Client: The target is a bacterial HEPN domain-containing protein: MKGDKIGVVRAWFKKAENDLITAEHTMKLKHPPCDTVCFHAQQCAEKYLKGFLTFHEIDFPKTHSLEDLVSLCRDKSSSIESELEGIETLSSYGVEVRYPDEIYYDIPKEDALEAIDIAKRVKAVILKYLEGKI

The starting minibinder is: SEEELEELEERDERLLAQYAALFPIYVKAVYALQDVMYYITTEGPTEAAIEEAEELQEAVDALDETLGAIIQAADDTEALM

The predicted pose of the binder on its target:
Amino acid sequence: MKGDKIGVVRAWFKKAENDLITAEHTMKLKHPPCDTVCFHAQQCAEKYLKGFLTFHEIDFPKTHSLEDLVSLCRDKSSSIESELEGIETLSSYGVEVRYPDEIYYDIPKEDALEAIDIAKRVKAVILKYLEGKI
Amino acid sequence: SEEELEELEERDERLLAQYAALFPIYVKAVYALQDVMYYITTEGPTEAAIEEAEELQEAVDALDETLGAIIQAADDTEALM
């Protein structure tokens, strides 16, 4: 990772992209572990949002709440919240791990696919806003 | 044969069990890295913080590669079923 702001932003985005790739690959299984797919989708969105905030030098708290991160983005783009509707659905999948069974839920495939779609929308919106700047 | 399918199903189950066992370790490594990234973002990068982030990133990447290989092996196994 480079020690400058753009290097940090790119580090966030590279990690986010790895999460998305993993989520999509995992969904190819006949009975994928959909809870882990949703975790990866949430992580993808979280990391893109944190990279966006880093680029704009907006301080953010230690949080996994996507709503909190999106609300901080509002000061730089009044439209970004409306472009990221549905983020609340994804936010609950980012859970701090204390016991293995606390993050395991019987999540339907449809919900995992929706989580991936939301993560892809976050990626597209964030990259659009930063196009040509990174 | 039924025996071959049963063996493939058992392999698939073992692979997914390995994934489930490793996943919490991966999550902890991801969050440890995020703590250092948070420090770098808010306090500014220092040589020590960058080195710690790079070490944690290597651990995360290794876990990512292992988890990805397990998923690929499960996908390959399921394709034979």

Consultant: Every structure and binding outcome discussed here comes from computation rather than experiment.

Client: Binder Y26, in the first helix, rests against target H40. Is it correct to say that the Y26I variant outperforms the starting design?

Consultant: No, it is predicted to underperform by a wide margin. The model cannot place the variant reliably, so there are no new contacts to read. Isoleucine may lack the reach and flat face that the ring offers H40. The start remains the baseline.

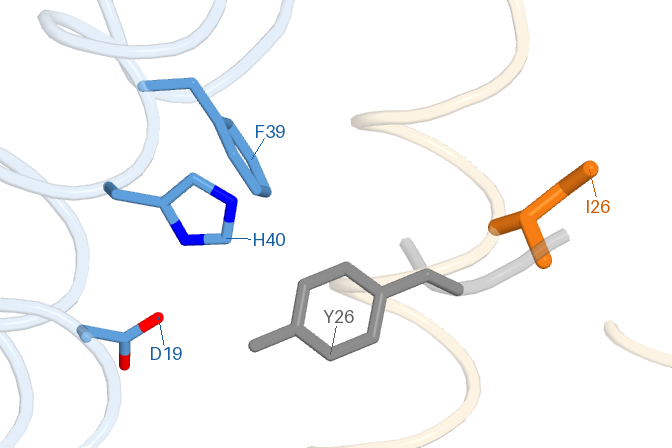
Y26I near target D19, F39 and H40, with the old side chain gray, the new one orange and target residues blue. In every panel, a dashed line is a polar contact in that particular model; the text goes by what most predictions agree on, which may be fewer bonds.

Client: Binder Q34 lies against target W12 and hydrogen-bonds to Q43 and K50. With Q34I, would the complex be more or less stable?

Consultant: Far less stable, by prediction. Again no dependable binding arrangement emerges. Isoleucine's side chain cannot form hydrogen bonds, so it probably leaves those polar partners unsatisfied.

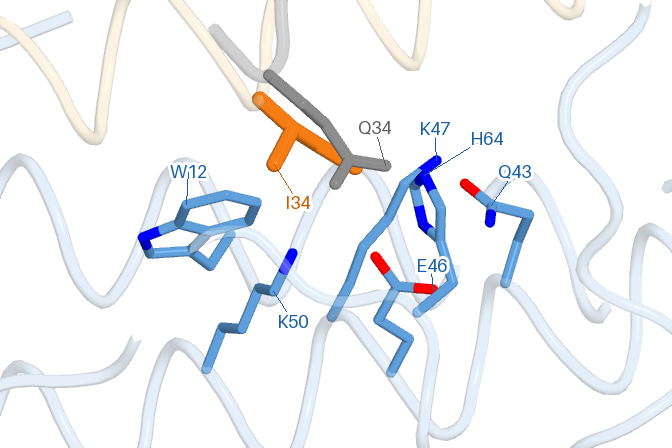
Q34I, laid onto the earlier design's pose, near target W12, Q43 and K50.

Client: Binder Y31 packs against target F39 and H64, binder T42 has no lasting contact, and binder D64 grazes target N18 and T22. What happens to binding with Y31D+T42F+D64Q?

Consultant: Predicted binding improves, and this variant becomes the baseline. D31 forms a salt bridge with target R98, F42 lies on target D59 and F60, and Q64 packs against and hydrogen-bonds to target T22. Binder F23, V27 and I71 also gain contact with target V97, R98 and L29, respectively. Charge pairing and added packing could both help, but no single mutation can take the credit.

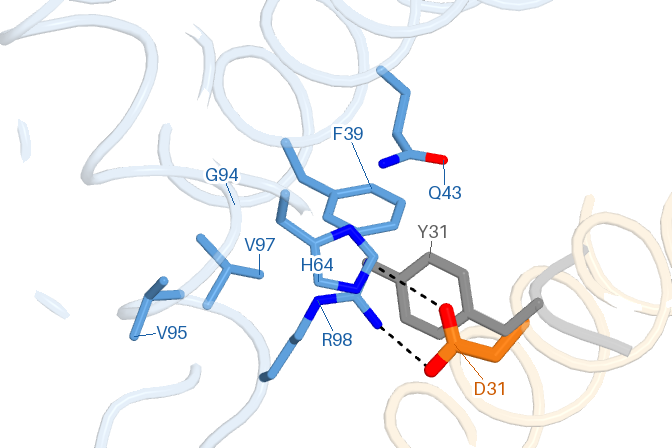
Y31D with target F39, H64, V97 and R98.

Client: Binder F23 sits against target T36, F39 and V97. Binder Q34 now touches target W12 and K47 and hydrogen-bonds to Q43, E46 and K50, while binder Q57 hydrogen-bonds to target K15. What is your best estimate: does F23G+Q34F+Q57V strengthen, weaken or preserve binding?

Consultant: It weakens it, by the computed estimate. The binder shifts, with G23 only brushing F39 and V57 hardly reaching K15. F34 packs against W12, K47 and K50 but makes no hydrogen bonds. Lost packing and lost polar bonds are both plausible costs, and glycine may also loosen the helix.

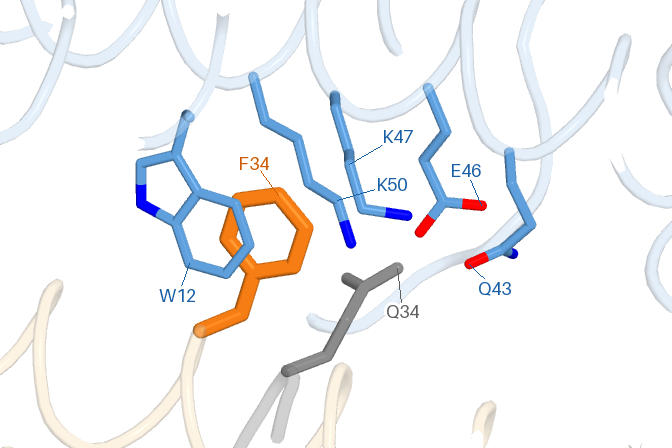
Q34F among target W12, Q43, E46, K47 and K50.

Client: Binder D31 pairs with target R98. In the second helix, binder D75 touches target K30 and hydrogen-bonds to its backbone and to target H31, which binder E78 also bonds to. Would D31F+D75Q+E78H help or hurt?

Consultant: Hurt, the prediction says. F31 trades the salt bridge for packing against target F39 and H64. Q75 keeps the K30 backbone bond and touches target L29, while H78 has no regular partner. The missing charge pair may matter, though the mutations cannot be separated.

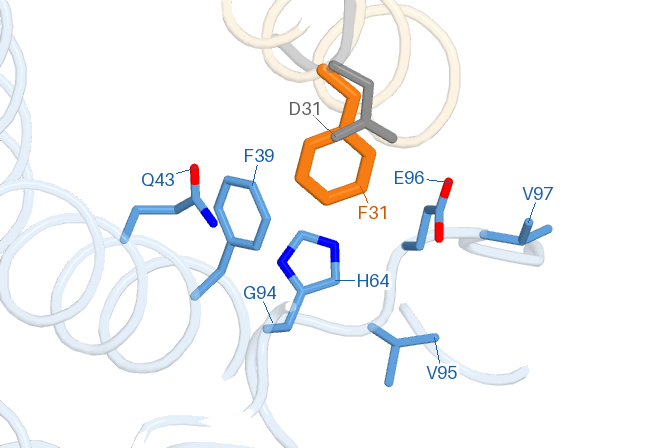
D31F beside target F39, Q43 and H64.

Client: Binder Q64, in the second helix, touches and hydrogen-bonds to target T22. Is the Q64T variant worse at binding than the baseline?

Consultant: Yes, it is predicted to be worse. T64 only skims T22, and binder T41 loses its packing against target F60. Threonine is probably too short to keep the bond in this pose, and its branched shape suits helices less well.

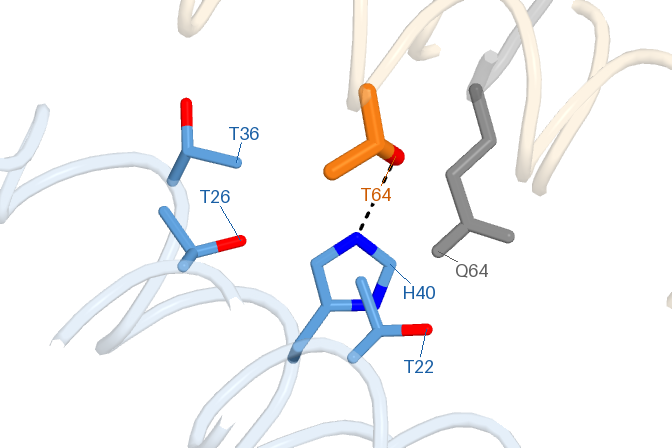
Q64T near target T22, T26 and H40.

Client: Binder L33 leans on target K15. Is it correct to say that L33A outperforms the baseline?

Consultant: No, it underperforms in the model. A33 makes no sustained contact, the binder moves, and the salt bridge between binder D31 and target R98 disappears, despite some new packing elsewhere. Leucine's bulk along the lysine's hydrocarbon stem may help hold this pose.

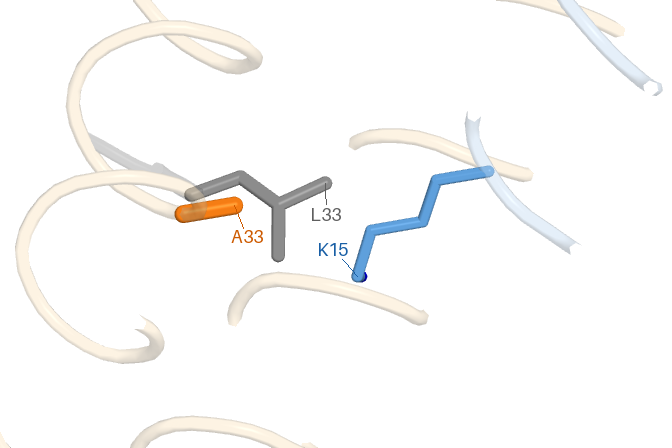
L33A opposite target K15.

Client: If L33K replaced that same leucine beside target K15, would the complex be more or less stable?

Consultant: It is expected to be much less stable. K33 puts a positive charge near K15, and packing is lost between binder M37 and K15 and between binder I40 and target V8. Repulsion could explain why lysine fares worse here than alanine.

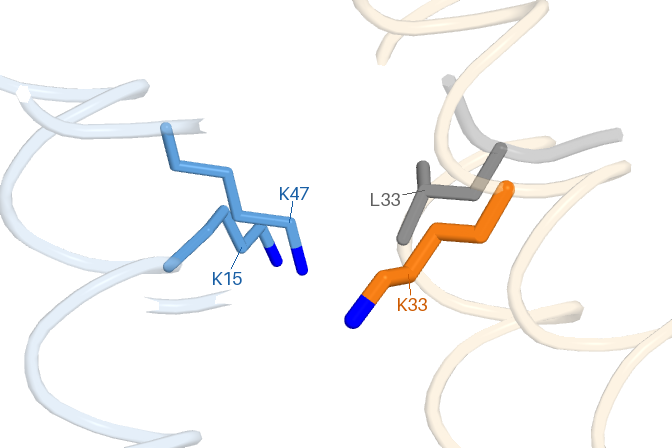
L33K with target K15 and K47.

Client: Binder I40, late in the first helix, nestles against target M1 and V8. What happens to binding when the binder carries I40M?

Consultant: Modelled binding deteriorates. M40 finds no consistent contact, binder Q34 loses its bond to target Q43, and binder Y38 leaves target P61. Both side chains are hydrophobic, so isoleucine's more rigid shape may be what matters.

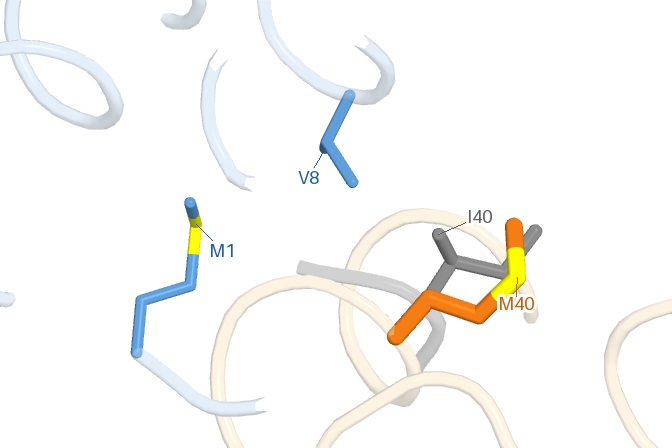
I40M near target M1 and V8.

Client: Binder D35 forms a salt bridge with target K62. Would you estimate that D35W strengthens, weakens or preserves binding?

Consultant: Weakens, going by the prediction. W35 lies against K62 but cannot pair with its charge. Binder D31 also loses its bridge to target R98, hydrogen-bonding to target H64 instead. The large ring apparently doesn't repay the lost charge pairing.

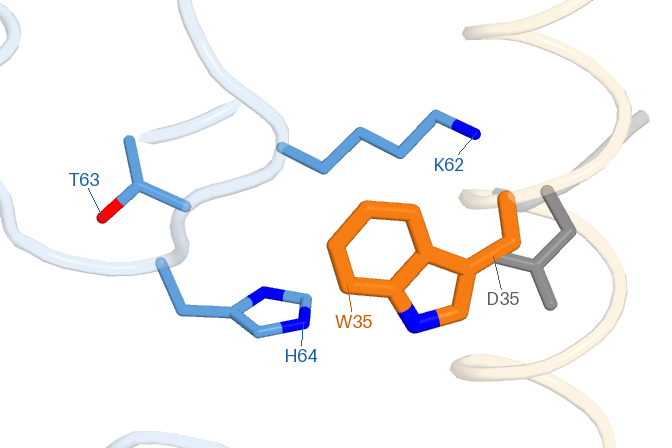
D35W beside target K62, T63 and H64.

Client: Returning to binder Q64 and its hydrogen bond with target T22, would Q64E help or hurt the interaction?

Consultant: It is predicted to hurt. E64 forms a salt bridge with target K15, but binder L33 and M37 lose their packing on that lysine, and binder I40 leaves target V8. The new bridge may draw K15 away from its existing partners.

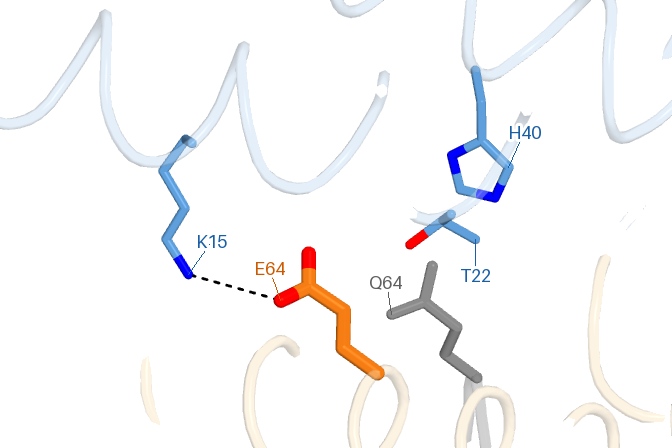
Q64E with target K15, T22 and H40.

Client: Binder D35 pairs with target K62, while binder Q57 and Q64 hydrogen-bond to target K15 and T22, respectively. Is D35E+Q57T+Q64N worse at binding than the baseline?

Consultant: Yes, worse as computed. E35 keeps the salt bridge and N64 the hydrogen bond, but T57 scarcely reaches K15, and binder V27, M37 and I40 all lose packing. Conserving chemical type may not be enough when side-chain lengths change.

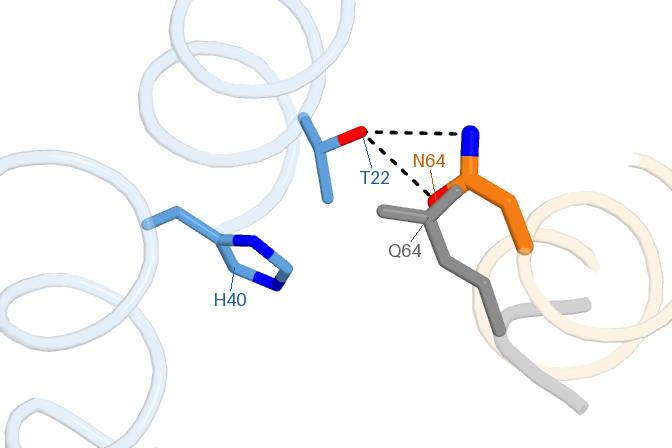
Q64N near target T22 and H40.

Client: Binder T41 hydrogen-bonds to target W12 and touches T54 and F60. Binder I71 rests on target L29 and P33, and binder D75 bonds to target K30 and H31. Is it correct that T41L+I71F+D75M outperforms the baseline?

Consultant: No, its predicted binding is far poorer. L41 meets target V8, F71 lies across target H25, T26 and L29, and M75 touches target K28. The old hydrogen bonds go, as do contacts made by binder L33, Y38 and I40. The combined bulk may disturb the fit, but no one mutation can be blamed.

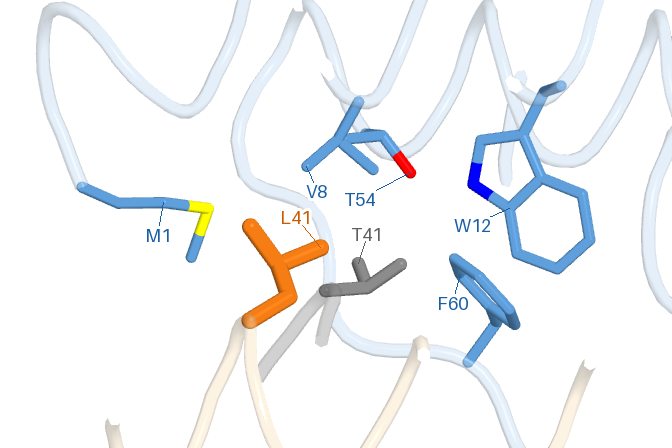
T41L among target V8, W12, T54 and F60.

Client: Binder Y19 touches target P33 and hydrogen-bonds to T36. Binder Q34 bonds to target Q43, E46 and K50, and binder D75 to target K30 and H31. Would Y19R+Q34S+D75A make the complex more or less stable?

Consultant: Less stable, in the model. R19 forms a salt bridge with the target's D35, S34 only grazes target W12 and Q43, and A75 touches H31. Losing the Q34 network is a plausible cost, consistent with Q34I, though it isn't isolated here.

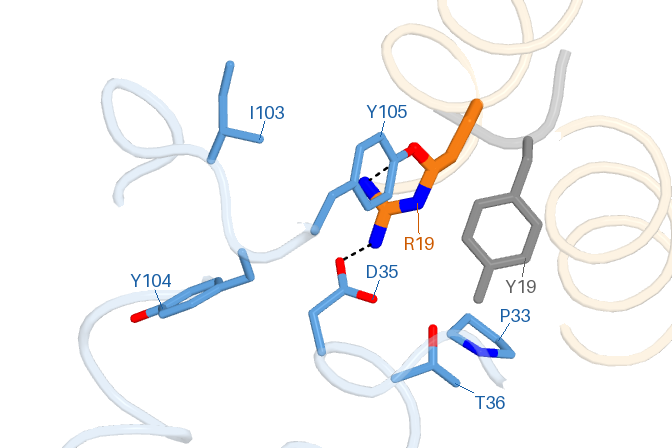
Y19R near target P33, D35 and T36.

Client: Binder F23 covers target T36, F39 and V97, binder D31 pairs with target R98, and binder Q72 just brushes target L29. What happens to binding with F23I+D31A+Q72R?

Consultant: Binding is expected to deteriorate sharply. None of the new side chains keeps hold of the target, and binder Q34 loses its bonds to target Q43 and K50. Removing the aromatic packing and the salt bridge together probably unsettles the first helix's seating, and R72 may contribute too.

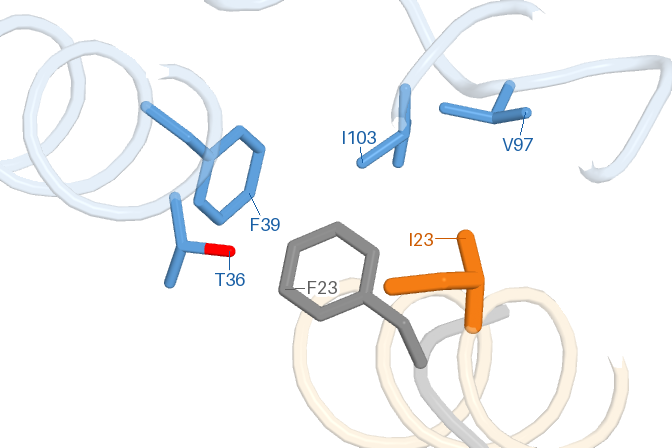
F23I with target T36, F39 and V97.

Client: Binder D75 touches target K30 and hydrogen-bonds with the loop at K30 and H31. By your estimate, does D75I alone strengthen, weaken or preserve binding?

Consultant: It strengthens predicted binding, so D75I joins the baseline. The binder shifts, and I75 packs against target H25, K28 and L29. Binder I71 and Q72 now engage H25, and binder E78 reaches L29. This nonpolar packing apparently outweighs the losses, which include the loop bonds and the contacts of binder L33, Q34 and M37 with target K15, K50 and W12, respectively.

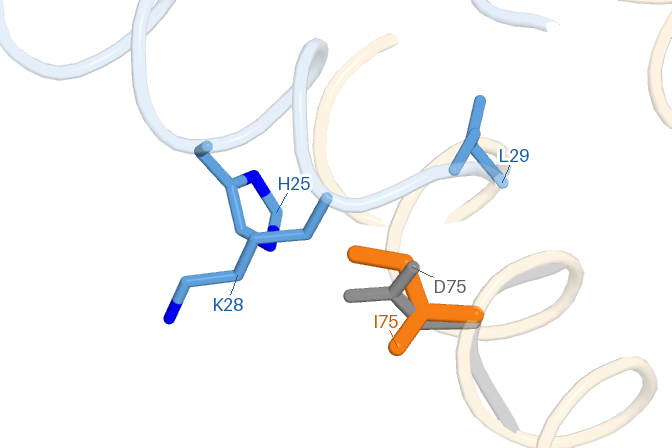
D75I, with the old binder laid onto the new pose, beside target H25, K28 and L29.

Client: In this baseline, binder Q64 only skims target N18 and T22. Would Q64D help or hurt?

Consultant: Neither, really, as predicted binding is about level. D64 also barely reaches T22, while binder F42 gains packing on target F60. With the T22 hydrogen bond already gone in this pose, there seems little to lose. The baseline keeps Q64.

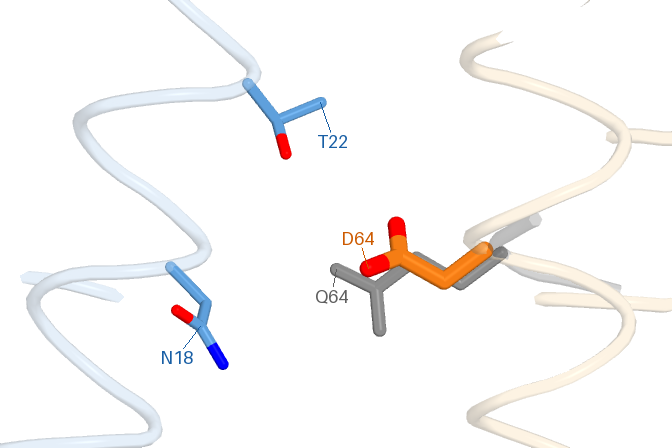
Q64D near target N18 and T22.

Client: Binder D31 lies against target R98 in a salt bridge. Binder E78 touches target L29 and K30 and bonds to the K30 backbone, while binder M81 grazes K30. Is D31M+E78I+M81Q worse at binding than the baseline?

Consultant: Yes, the prediction is worse. The pose changes, and M31 settles against target H64 and V95 instead of R98. I78 keeps the packing without the hydrogen bond, and Q81 has no lasting contact. Losing either polar interaction could account for the result.

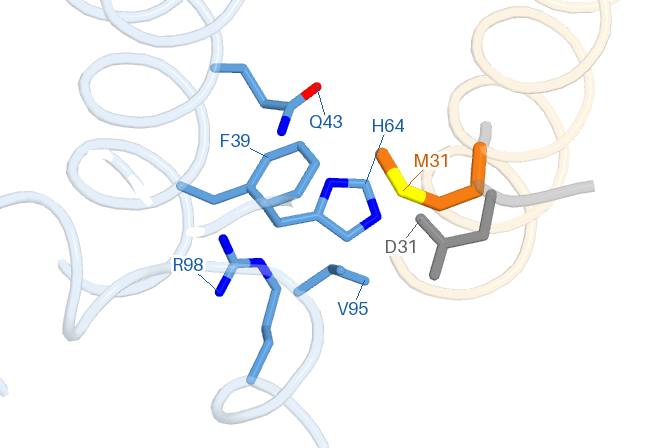
D31M among target F39, H64, V95 and R98.

Client: Binder M37, in the first helix, now has no stable contact with the target. Is it correct to say that M37E outperforms the baseline?

Consultant: Yes, it is predicted to bind better, and the mutation is kept. E37 forms a salt bridge with target K15, and binder F42 gains packing on target F60. Unlike Q64E, this probably offers K15 an acid without sacrificing an existing contact.

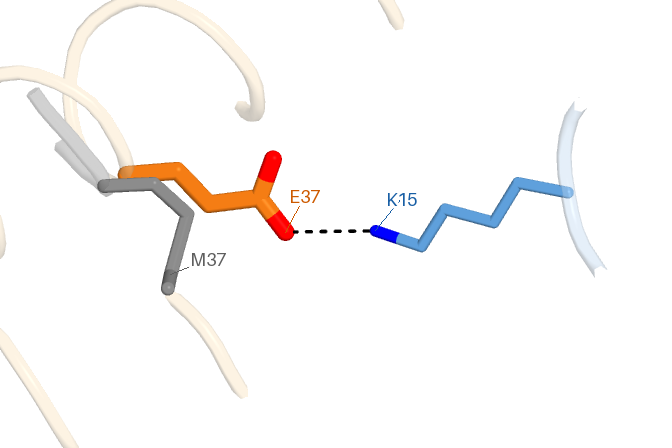
M37E opposite target K15.

Client: Which variant ranks best overall?

Consultant: The one carrying Y31D+M37E+T42F+D64Q+D75I, which has a confidently modelled interface and far better predicted binding than the start: SEEELEELEERDERLLAQYAALFPIYVKAVDALQDVEYYITFEGPTEAAIEEAEELQEAVDALQETLGAIIQAAIDTEALM

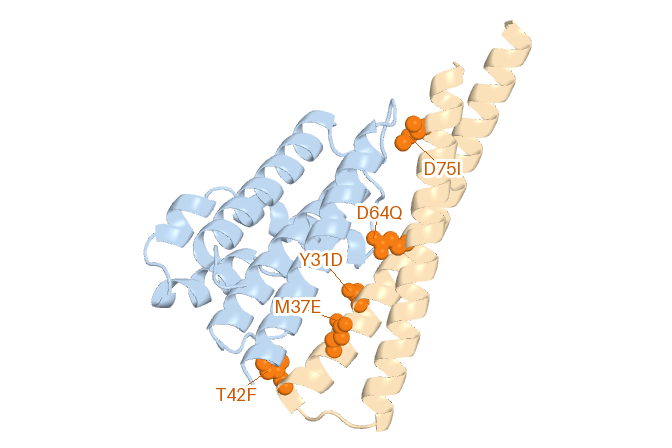
The whole final complex, with the target pale blue, the binder pale orange and side chains that differ from the start as orange spheres.

Client: So what does this target want from a binder?

Consultant: The predictions favor acids along the first helix facing the target's positive charges: binder D31, D35 and E37 opposite target R98, K62 and K15. Among them they favor a long polar side chain, binder Q34, which in the best variant hydrogen-bonds to target Q43 and R98.

Aromatic and nonpolar packing flanks that polar center. Binder Y19, F23, Y26 and V27 cover the target surface around T36, F39, H40 and V97, while binder Y38 and F42 lie on the target loop from D59 to K62. Of these, only Y26 is tested alone.

On the second helix, the predictions favor isoleucine at binder position 75, alongside I71, against the target patch from H25 to L29. Binder Q57, Q72 and E78 add hydrogen bonds to target K15, H25 and the K30 backbone. The value of binder Q64 appears to depend on the pose.

They disfavor isoleucine in place of binder Y26 or Q34, uncharged replacements for D35 and probably D31, and a positive charge beside target K15. Shrinking binder L33 or swapping I40 for methionine also costs predicted binding, at least in the earlier pose. A new salt bridge or a larger side chain is best weighed against the contacts it displaces.